# Changes to a minibinder against a Streptomyces rhamnosidase domain protein

The target is an alpha-L-rhamnosidase C-terminal domain-containing protein from an unclassified Streptomyces.

Target sequence: MWEEWGNTSRSHDHAFLGTVDDWLDQRVAGIEPAAPGYTKIKVQPYPVGDLTNASAHVESPLGRVSSAWTRTPGRFTLDVRVPLGATAEILVPARDRHAVQAPPGATFDSVRDGYAVYRVGSGDYVFRSAA

Starting minibinder: SNWKEAFKAGYNGKGNWKEYEDEFEEEIKKMSMEERKRLVRILLRKGRILKAMNGGRLPPDLREFLEVLLKILKRMPPDPEMKELLKQLEELLQ

Co-folded model of the target and the binder:
Amino acid sequence: MWEEWGNTSRSHDHAFLGTVDDWLDQRVAGIEPAAPGYTKIKVQPYPVGDLTNASAHVESPLGRVSSAWTRTPGRFTLDVRVPLGATAEILVPARDRHAVQAPPGATFDSVRDGYAVYRVGSGDYVFRSAA
Amino acid sequence: SNWKEAFKAGYNGKGNWKEYEDEFEEEIKKMSMEERKRLVRILLRKGRILKAMNGGRLPPDLREFLEVLLKILKRMPPDPEMKELLKQLEELLQ
Repeated sequence: MWEEWGNTSRSHDHAFLGTVDDWLDQRVAGIEPAAPGYTKIKVQPYPVGDLTNASAHVESPLGRVSSAWTRTPGRFTLDVRVPLGATAEILVPARDRHAVQAPPGATFDSVRDGYAVYRVGSGDYVFRSAA
Repeated sequence: SNWKEAFKAGYNGKGNWKEYEDEFEEEIKKMSMEERKRLVRILLRKGRILKAMNGGRLPPDLREFLEVLLKILKRMPPDPEMKELLKQLEELLQ
């Protein structure tokens, strides 16, 4: 249990076990810290295999970070929450920039490794792509 | 508290899991055998998902984490069911 991070409302037998479980959920949803305290965040979904959706959240020192993605044939949707005081790099599965409908406030950065990469500040964002 | 730093230190992209092996071992020693089994079952279930999500390969930082925990768990008192669970964890790492 990370007292500064506030998973204190959950009942856990051991803080270590709960932290490992939460960390794995974050990885399935694609959430990674890119700087200490989640002041920078990376969101990189891995929509491979038979998975059609995944979601998770992190109660960071700055507030809640969340990622939820869904996939149907030819369409990918990614919902992201970035807390006040943080910035994020969002990697949207896409062949190129033109395949992505990015929300207001998202700045295109690059295309790499099958992702269109965007930078965002705090807020709630929905990305859609023809992935 | 020291093990918590491992999960905060992600901005390097490397995890630093081996650096915290002693701290992780201290936490695992506090667990009952049943709690250790629950930990391994979580690792297997979600590790298999992450491997499948990543083209049949574990992401490198997850691989390192699992290797550190496997090493620690093999040092714990033996149990027949745990032995089977750890064999499955070894298979996941292949």

All structures here are predicted, and every binding outcome is computed from them rather than measured.

## Around target Asp13 and Tyr38

The p.Lys4His/p.Arg38Leu mutant is predicted to be strongly unfavorable for binding. No reliable complex emerges, so the starting design stays. Binder Lys4 has no lasting contact, whereas Arg38 in helix 3 pairs with target Asp13 and lies against Leu17. Leucine cannot form that salt bridge, which may contribute.

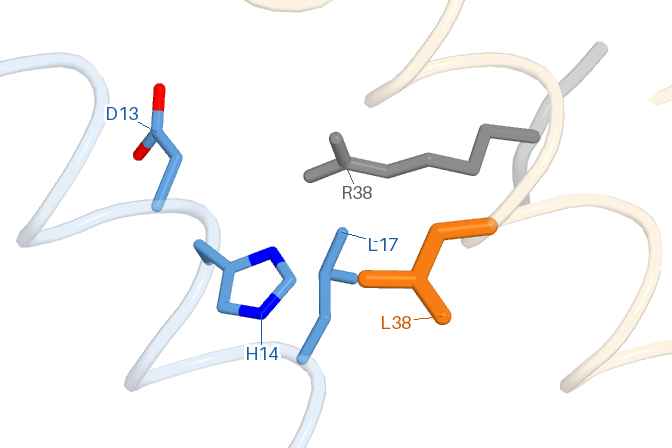
The p.Arg38Leu change near target Asp13, His14 and Leu17, with the old side chain gray, the new one orange and target residues blue. Throughout, dashed lines are the polar contacts of just the one model drawn; only those that persist from model to model count as bonds in the text.

Swapped into the starting design, p.Tyr11Asp/p.Asn12Gln/p.Ala52Glu/p.Pro59Lys boosts predicted binding and is carried forward. In binder helix 1, position 11 trades target Ala35 and Pro36 for Tyr38, and Gln12 grazes Pro36 and Gly37. Binder Glu52 sits more fully against target Val48, while Lys59 reaches from a loop to form a salt bridge with target Glu32. That pairing plausibly helps, though it is not tested alone.

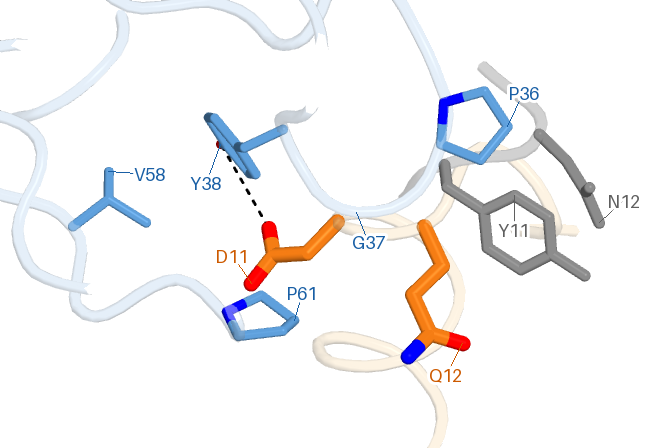
The p.Tyr11Asp/p.Asn12Gln changes near target Pro36, Gly37 and Tyr38, with the old binder laid onto the new pose.

## Target Tyr46, Val48 and the nearby helices

Predicted binding by p.Phe24Ile/p.Glu52Asp/p.Met53Arg/p.Lys59Ile trails that of the best design so far. Binder Ile24 still meets target Phe16, but the shorter Asp52 lets go of Val48. Arg53 abandons the target's Val28, Tyr46 and Val48, a greasy patch presumably ill suited to a charge. Binder Ile59 also forfeits the salt bridge to target Glu32.

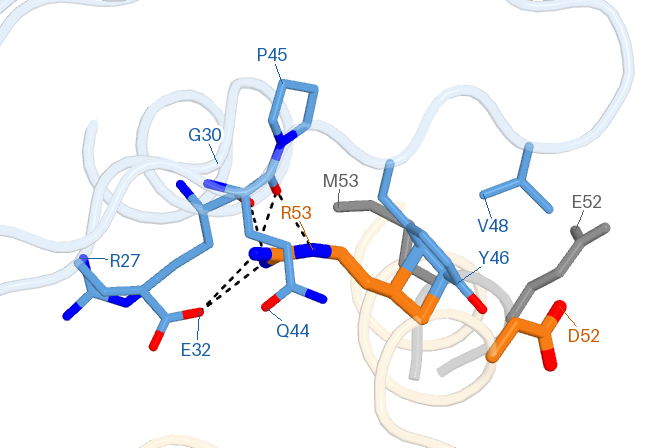
The p.Met53Arg/p.Glu52Asp changes near target Tyr46 and Val48.

The p.Glu23Ile/p.Met53Ala mutant is favorable for predicted binding and becomes the best design so far. Binder position 23 stays off the interface. Ala53 gives up target Val28 but keeps Tyr46 and Val48, and binder Asp11 gains contact with target Trp23. A smaller residue at 53 may let helix 3 settle more comfortably.

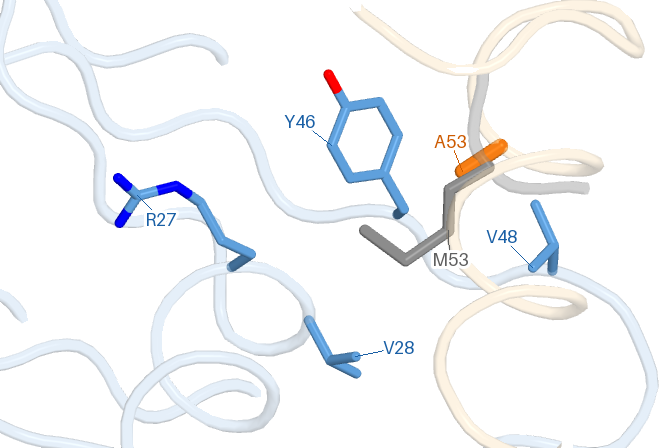
The p.Met53Ala change near target Val28, Tyr46 and Val48.

Introducing p.Gly10Arg/p.Lys30Arg impairs modelled binding. Binder position 10 has no persistent contact in either form, and Arg30 only brushes target His14. Elsewhere, binder Phe7 gains target Phe16 but loses Val20, and binder Asp11 leaves target Trp23. Helix 1 may have shifted, since the changed residues' own contacts explain little.

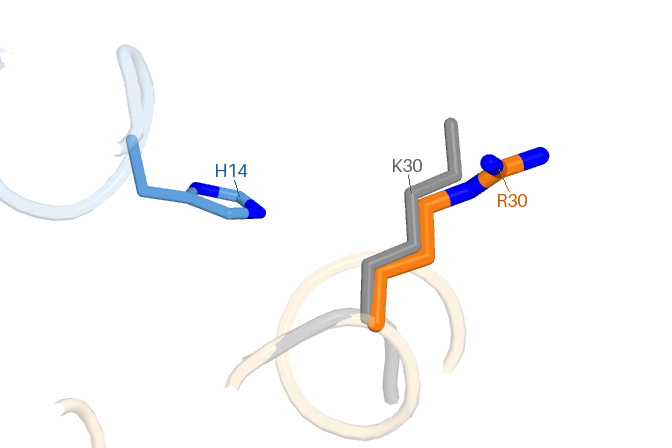
The p.Lys30Arg change beside target His14.

Computed binding by p.Leu43Ile/p.Leu50Phe falls short of the best design so far. Binder position 43 remains marginal. Phe50 adds target Leu24 and Tyr46 to leucine's partners, Arg27 and Val28. However, its binder neighbors Ile49 and Glu52 lose target Val28 and Val48, respectively, and binder Asp11 loses target Tyr38. The ring may gain its contacts by displacing others.

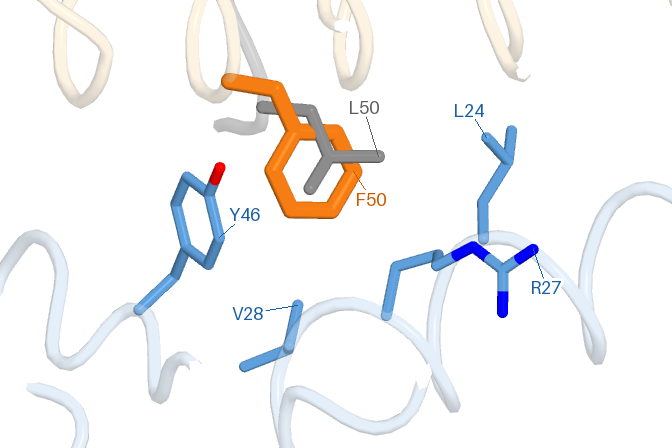
The p.Leu50Phe change among target Leu24, Arg27, Val28 and Tyr46.

## Target Phe16, Trp23 and His14

The p.Phe24Trp/p.Leu62Met/p.Leu69Met mutant is predicted to be neutral for binding and is not kept. Binder Trp24 and Met69 still cover target Phe16, while Met62 keeps target Trp23 and adds Leu24. All remain hydrophobic, which probably explains the tolerance.

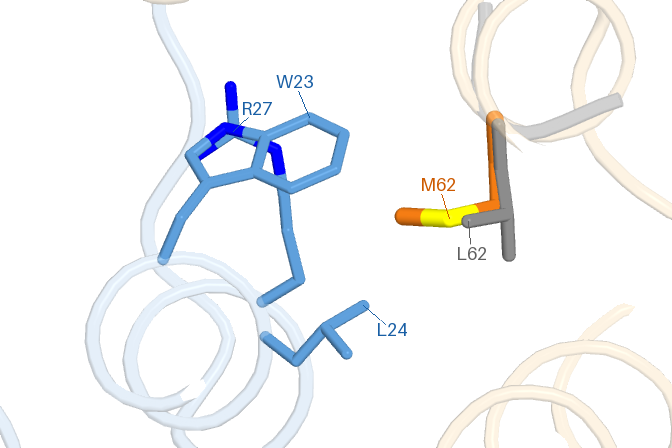
The p.Leu62Met change near target Trp23, Leu24 and Arg27.

Swapped into the best design so far, p.Phe24Tyr/p.Glu35Val/p.Ala53Gly boosts predicted binding and is carried forward. Binder Tyr24 keeps target Phe16, Val35 keeps target His14, and Gly53 only skims target Tyr46, Val48 and Tyr115. Binder Ile49 now reaches target Val48, Met31 regains target Phe16, and Asp11 adds a backbone hydrogen bond to target Tyr38. The benefit may lie in this overall fit.

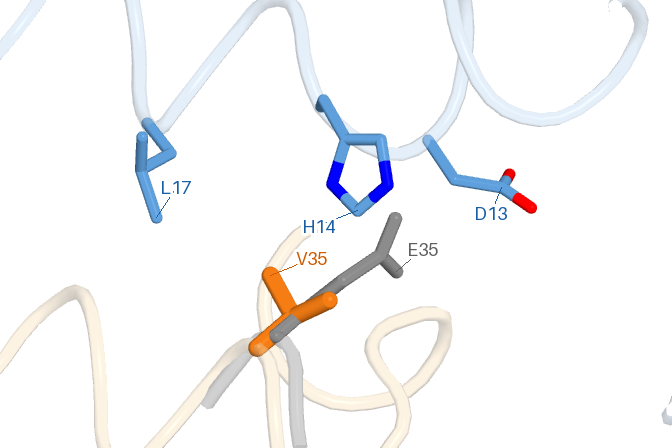
The p.Glu35Val change near target Asp13, His14 and Leu17.

Modelled binding by p.Trp3Phe/p.Lys14Glu/p.Val35Glu/p.Leu58Phe resembles that of the best design so far, which stays. Binder Phe3 covers target Ala15, Phe16 and Thr19 as tryptophan does, and binder Glu14 and Phe58 make no sustained contact. Restoring glutamate at binder position 35 loosens contact with target His14 at no evident overall cost, so valine seems dispensable.

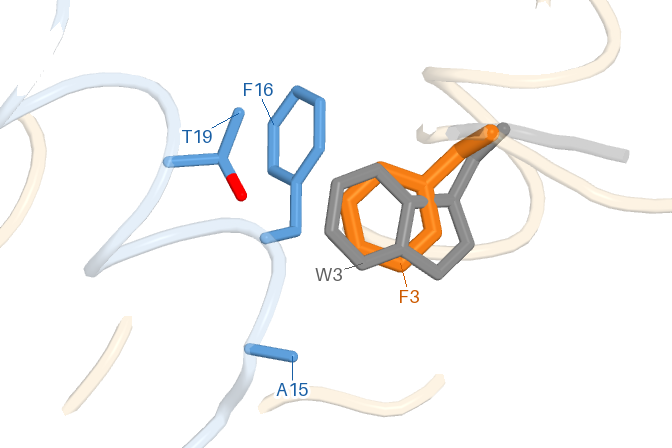
The p.Trp3Phe change against target Ala15, Phe16 and Thr19.

## The target surface facing binder helices 1 and 3

The p.Arg38Tyr/p.Ile49Val/p.Gly53Ile mutant is strongly unfavorable for predicted binding. Binder Arg38, by now lacking a steady salt bridge, rests on target Leu17; tyrosine keeps that and adds target Arg10. Binder Val49 exchanges target Val28, Val48 and Leu51 for Trp5, while Ile53 presses against Tyr46 and Val48. Binder Asp11 and Gln12 lose their backbone hydrogen bonds to target Tyr38 and Gly37, suggesting the binder is pushed out of register.

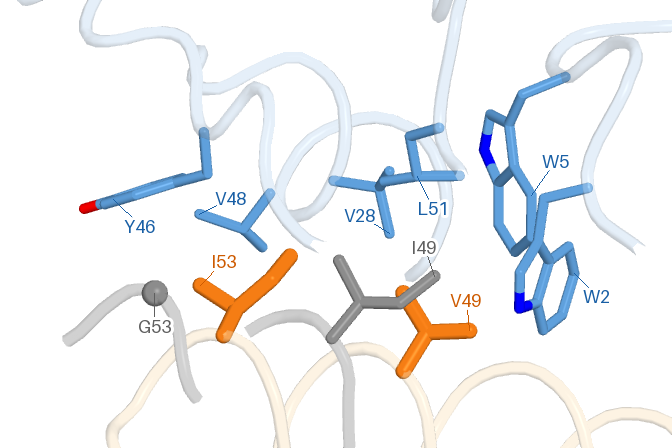
The p.Ile49Val/p.Gly53Ile changes near target Trp5, Val28, Tyr46, Val48 and Leu51.

Adding p.Asp11Phe/p.Ser32Glu/p.Lys46Glu/p.Leu69Ala severely impairs predicted binding, leaving no dependable placement. In the best design so far, binder Asp11 hydrogen-bonds to target Trp23 and Tyr38 and pairs with Arg27, which a phenylalanine side chain cannot do. Binder Lys46 bridges target Asp21 and Asp25, which should repel glutamate. Alanine at binder position 69 offers target Phe16 less surface, while position 32 starts outside the interface.

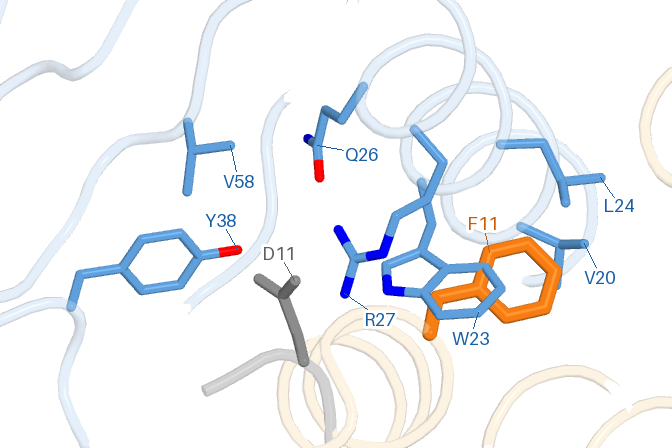
The p.Asp11Phe change near target Trp23, Arg27 and Tyr38, with the mutant laid onto the earlier design's pose.

Predicted binding by p.Arg38Asn/p.Asn54Ile trails that of the best design so far. The short binder Asn38 hardly reaches target Leu17. Binder Ile54, in a loop, makes fuller contact with target Tyr46, but binder Asp11 loses its backbone bond to target Tyr38. The extra hydrophobic contact apparently does not compensate.

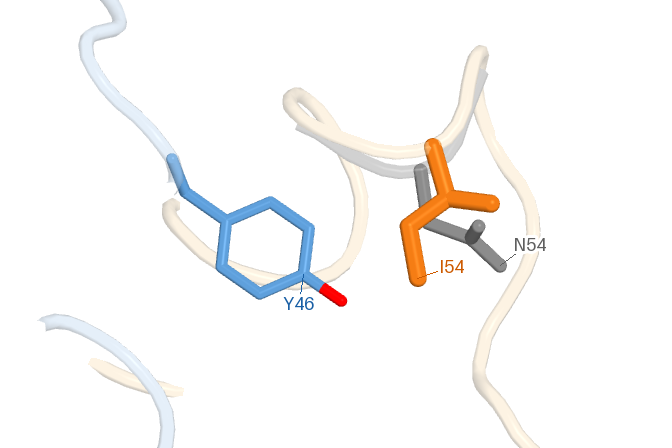
The p.Asn54Ile change beside target Tyr46.

The p.Phe7Arg/p.Lys46Trp/p.Asn54Phe mutant is predicted to be very unfavorable for binding and yields no trustworthy complex. Binder Phe7 normally nestles among target Phe16, Thr19, Val20 and Trp23, where arginine would probably bury a charge. Binder Trp46 cannot form lysine's salt bridges to target Asp21 and Asp25, and Phe54 adds bulk where asparagine only skims target Tyr46.

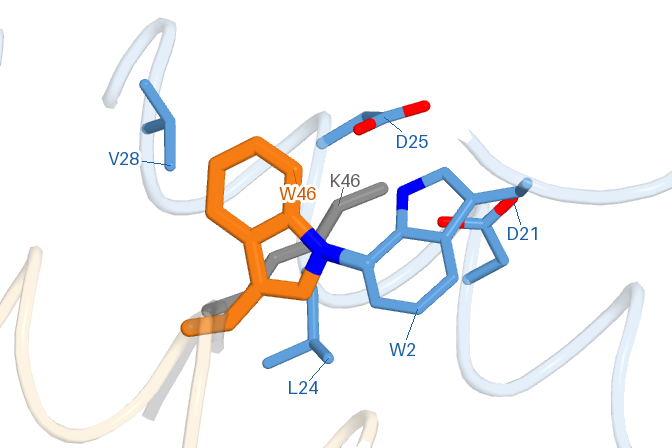
The p.Lys46Trp change near target Asp21, Leu24 and Asp25.

## Target Trp23, Arg27 and Tyr38

Swapped in, p.Phe7Asp/p.Leu39Tyr/p.Asn54Tyr/p.Phe65Leu sharply impairs computed binding. Binder Asp7 retains only target Thr19, and neighboring Asp11 loses its salt bridge to target Arg27 and a hydrogen bond to Tyr38. Binder Tyr39 spreads from target Val20 onto Phe16 and Leu17, Tyr54 leans on target Tyr46, and Leu65 keeps target Val20 and Trp23. Losing the ring at 7 is a likely contributor.

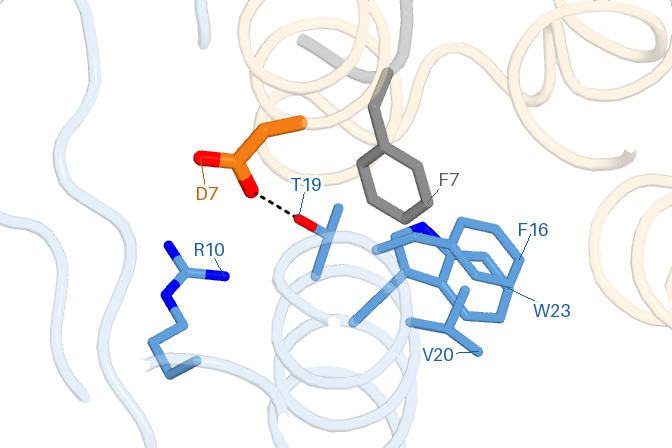
The p.Phe7Asp change near target Phe16, Thr19, Val20 and Trp23.

Modelled binding by p.Phe7Tyr/p.Glu27Lys/p.Leu69Arg lags behind the best design so far. Binder Lys27 gains a salt bridge to target Asp13, but Tyr7 loses target Phe16 and Val20, and Arg69 also leaves Phe16. Binder Asp11 loses its side-chain bonds to target Trp23, Arg27 and Tyr38. Even an added hydroxyl at 7 may disturb this region, though Arg69 could share responsibility.

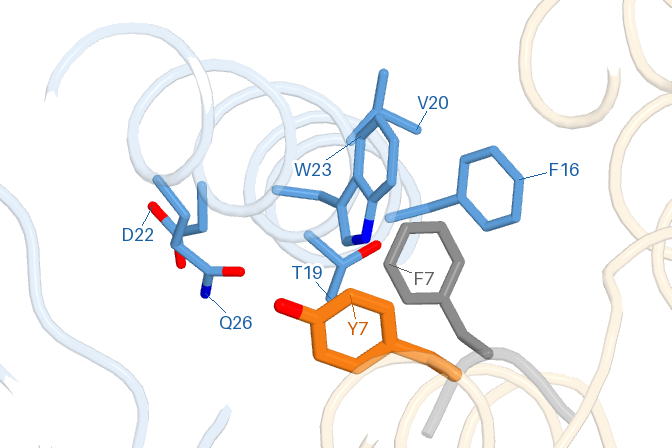
The p.Phe7Tyr change near target Phe16, Thr19, Val20 and Trp23.

The p.Asp11Gln/p.Lys14Leu/p.Arg38Tyr/p.Gly53Ala mutant is strongly unfavorable for predicted binding. Binder Gln11 still touches target Trp23, but exchanges aspartate's polar network for a hydrogen bond to Gln26. Binder Leu14 settles against target Pro36, Tyr38 meets target Arg10 and Leu17, and Ala53 meets target Tyr46. Alanine at 53 featured in an earlier gain, so the changes at binder positions 11 and 38 are likelier causes.

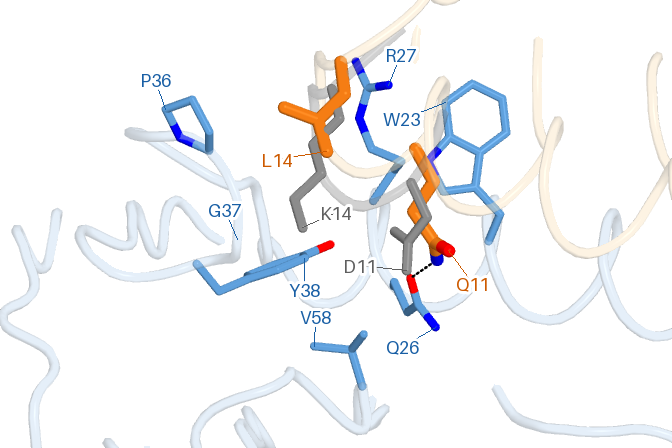
The p.Asp11Gln/p.Lys14Leu changes near target Trp23, Gln26, Arg27, Pro36 and Tyr38.

## What the target asks of a binder

The best design overall carries p.Tyr11Asp/p.Asn12Gln/p.Glu23Ile/p.Phe24Tyr/p.Glu35Val/p.Ala52Glu/p.Met53Gly/p.Pro59Lys. It is predicted to bind far better than the start, with a confidently modelled interface.

Final sequence: SNWKEAFKAGDQGKGNWKEYEDIYEEEIKKMSMEVRKRLVRILLRKGRILKEGNGGRLKPDLREFLEVLLKILKRMPPDPEMKELLKQLEELLQ

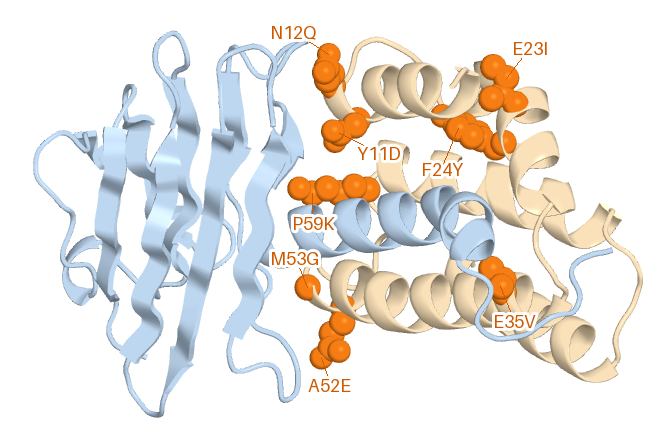
The final complex, with the target pale blue, the binder pale orange and side chains that differ from the start as orange spheres.

The predictions favor hydrophobic cover for target Phe16, Val20 and Trp23, centered on binder Phe7 and supported by positions 3, 24, 62, 65 and 69. Similar aromatic or aliphatic residues appear acceptable at 3, 24, 62 and 69. Against target Val28, Tyr46 and Val48, they favor binder Ile49 and Leu50, with glycine or alanine at 53.

Around this core, they favor matched polar partners: binder Asp11 for target Trp23, Arg27 and Tyr38, Lys46 for target Asp21 and Asp25, and Lys59 for target Glu32. Binder Gln12 adds a backbone bond to target Gly37. Binder Arg38 is worth keeping against target Leu17, as every mutant replacing it fares worse.

Because changes come in groups, individual roles remain inferences. With that caveat, the predictions argue against polar or charged residues at binder position 7, arginine at 69, extra bulk at 50, 53 or 54, and removing the charges at 11, 46 or 59.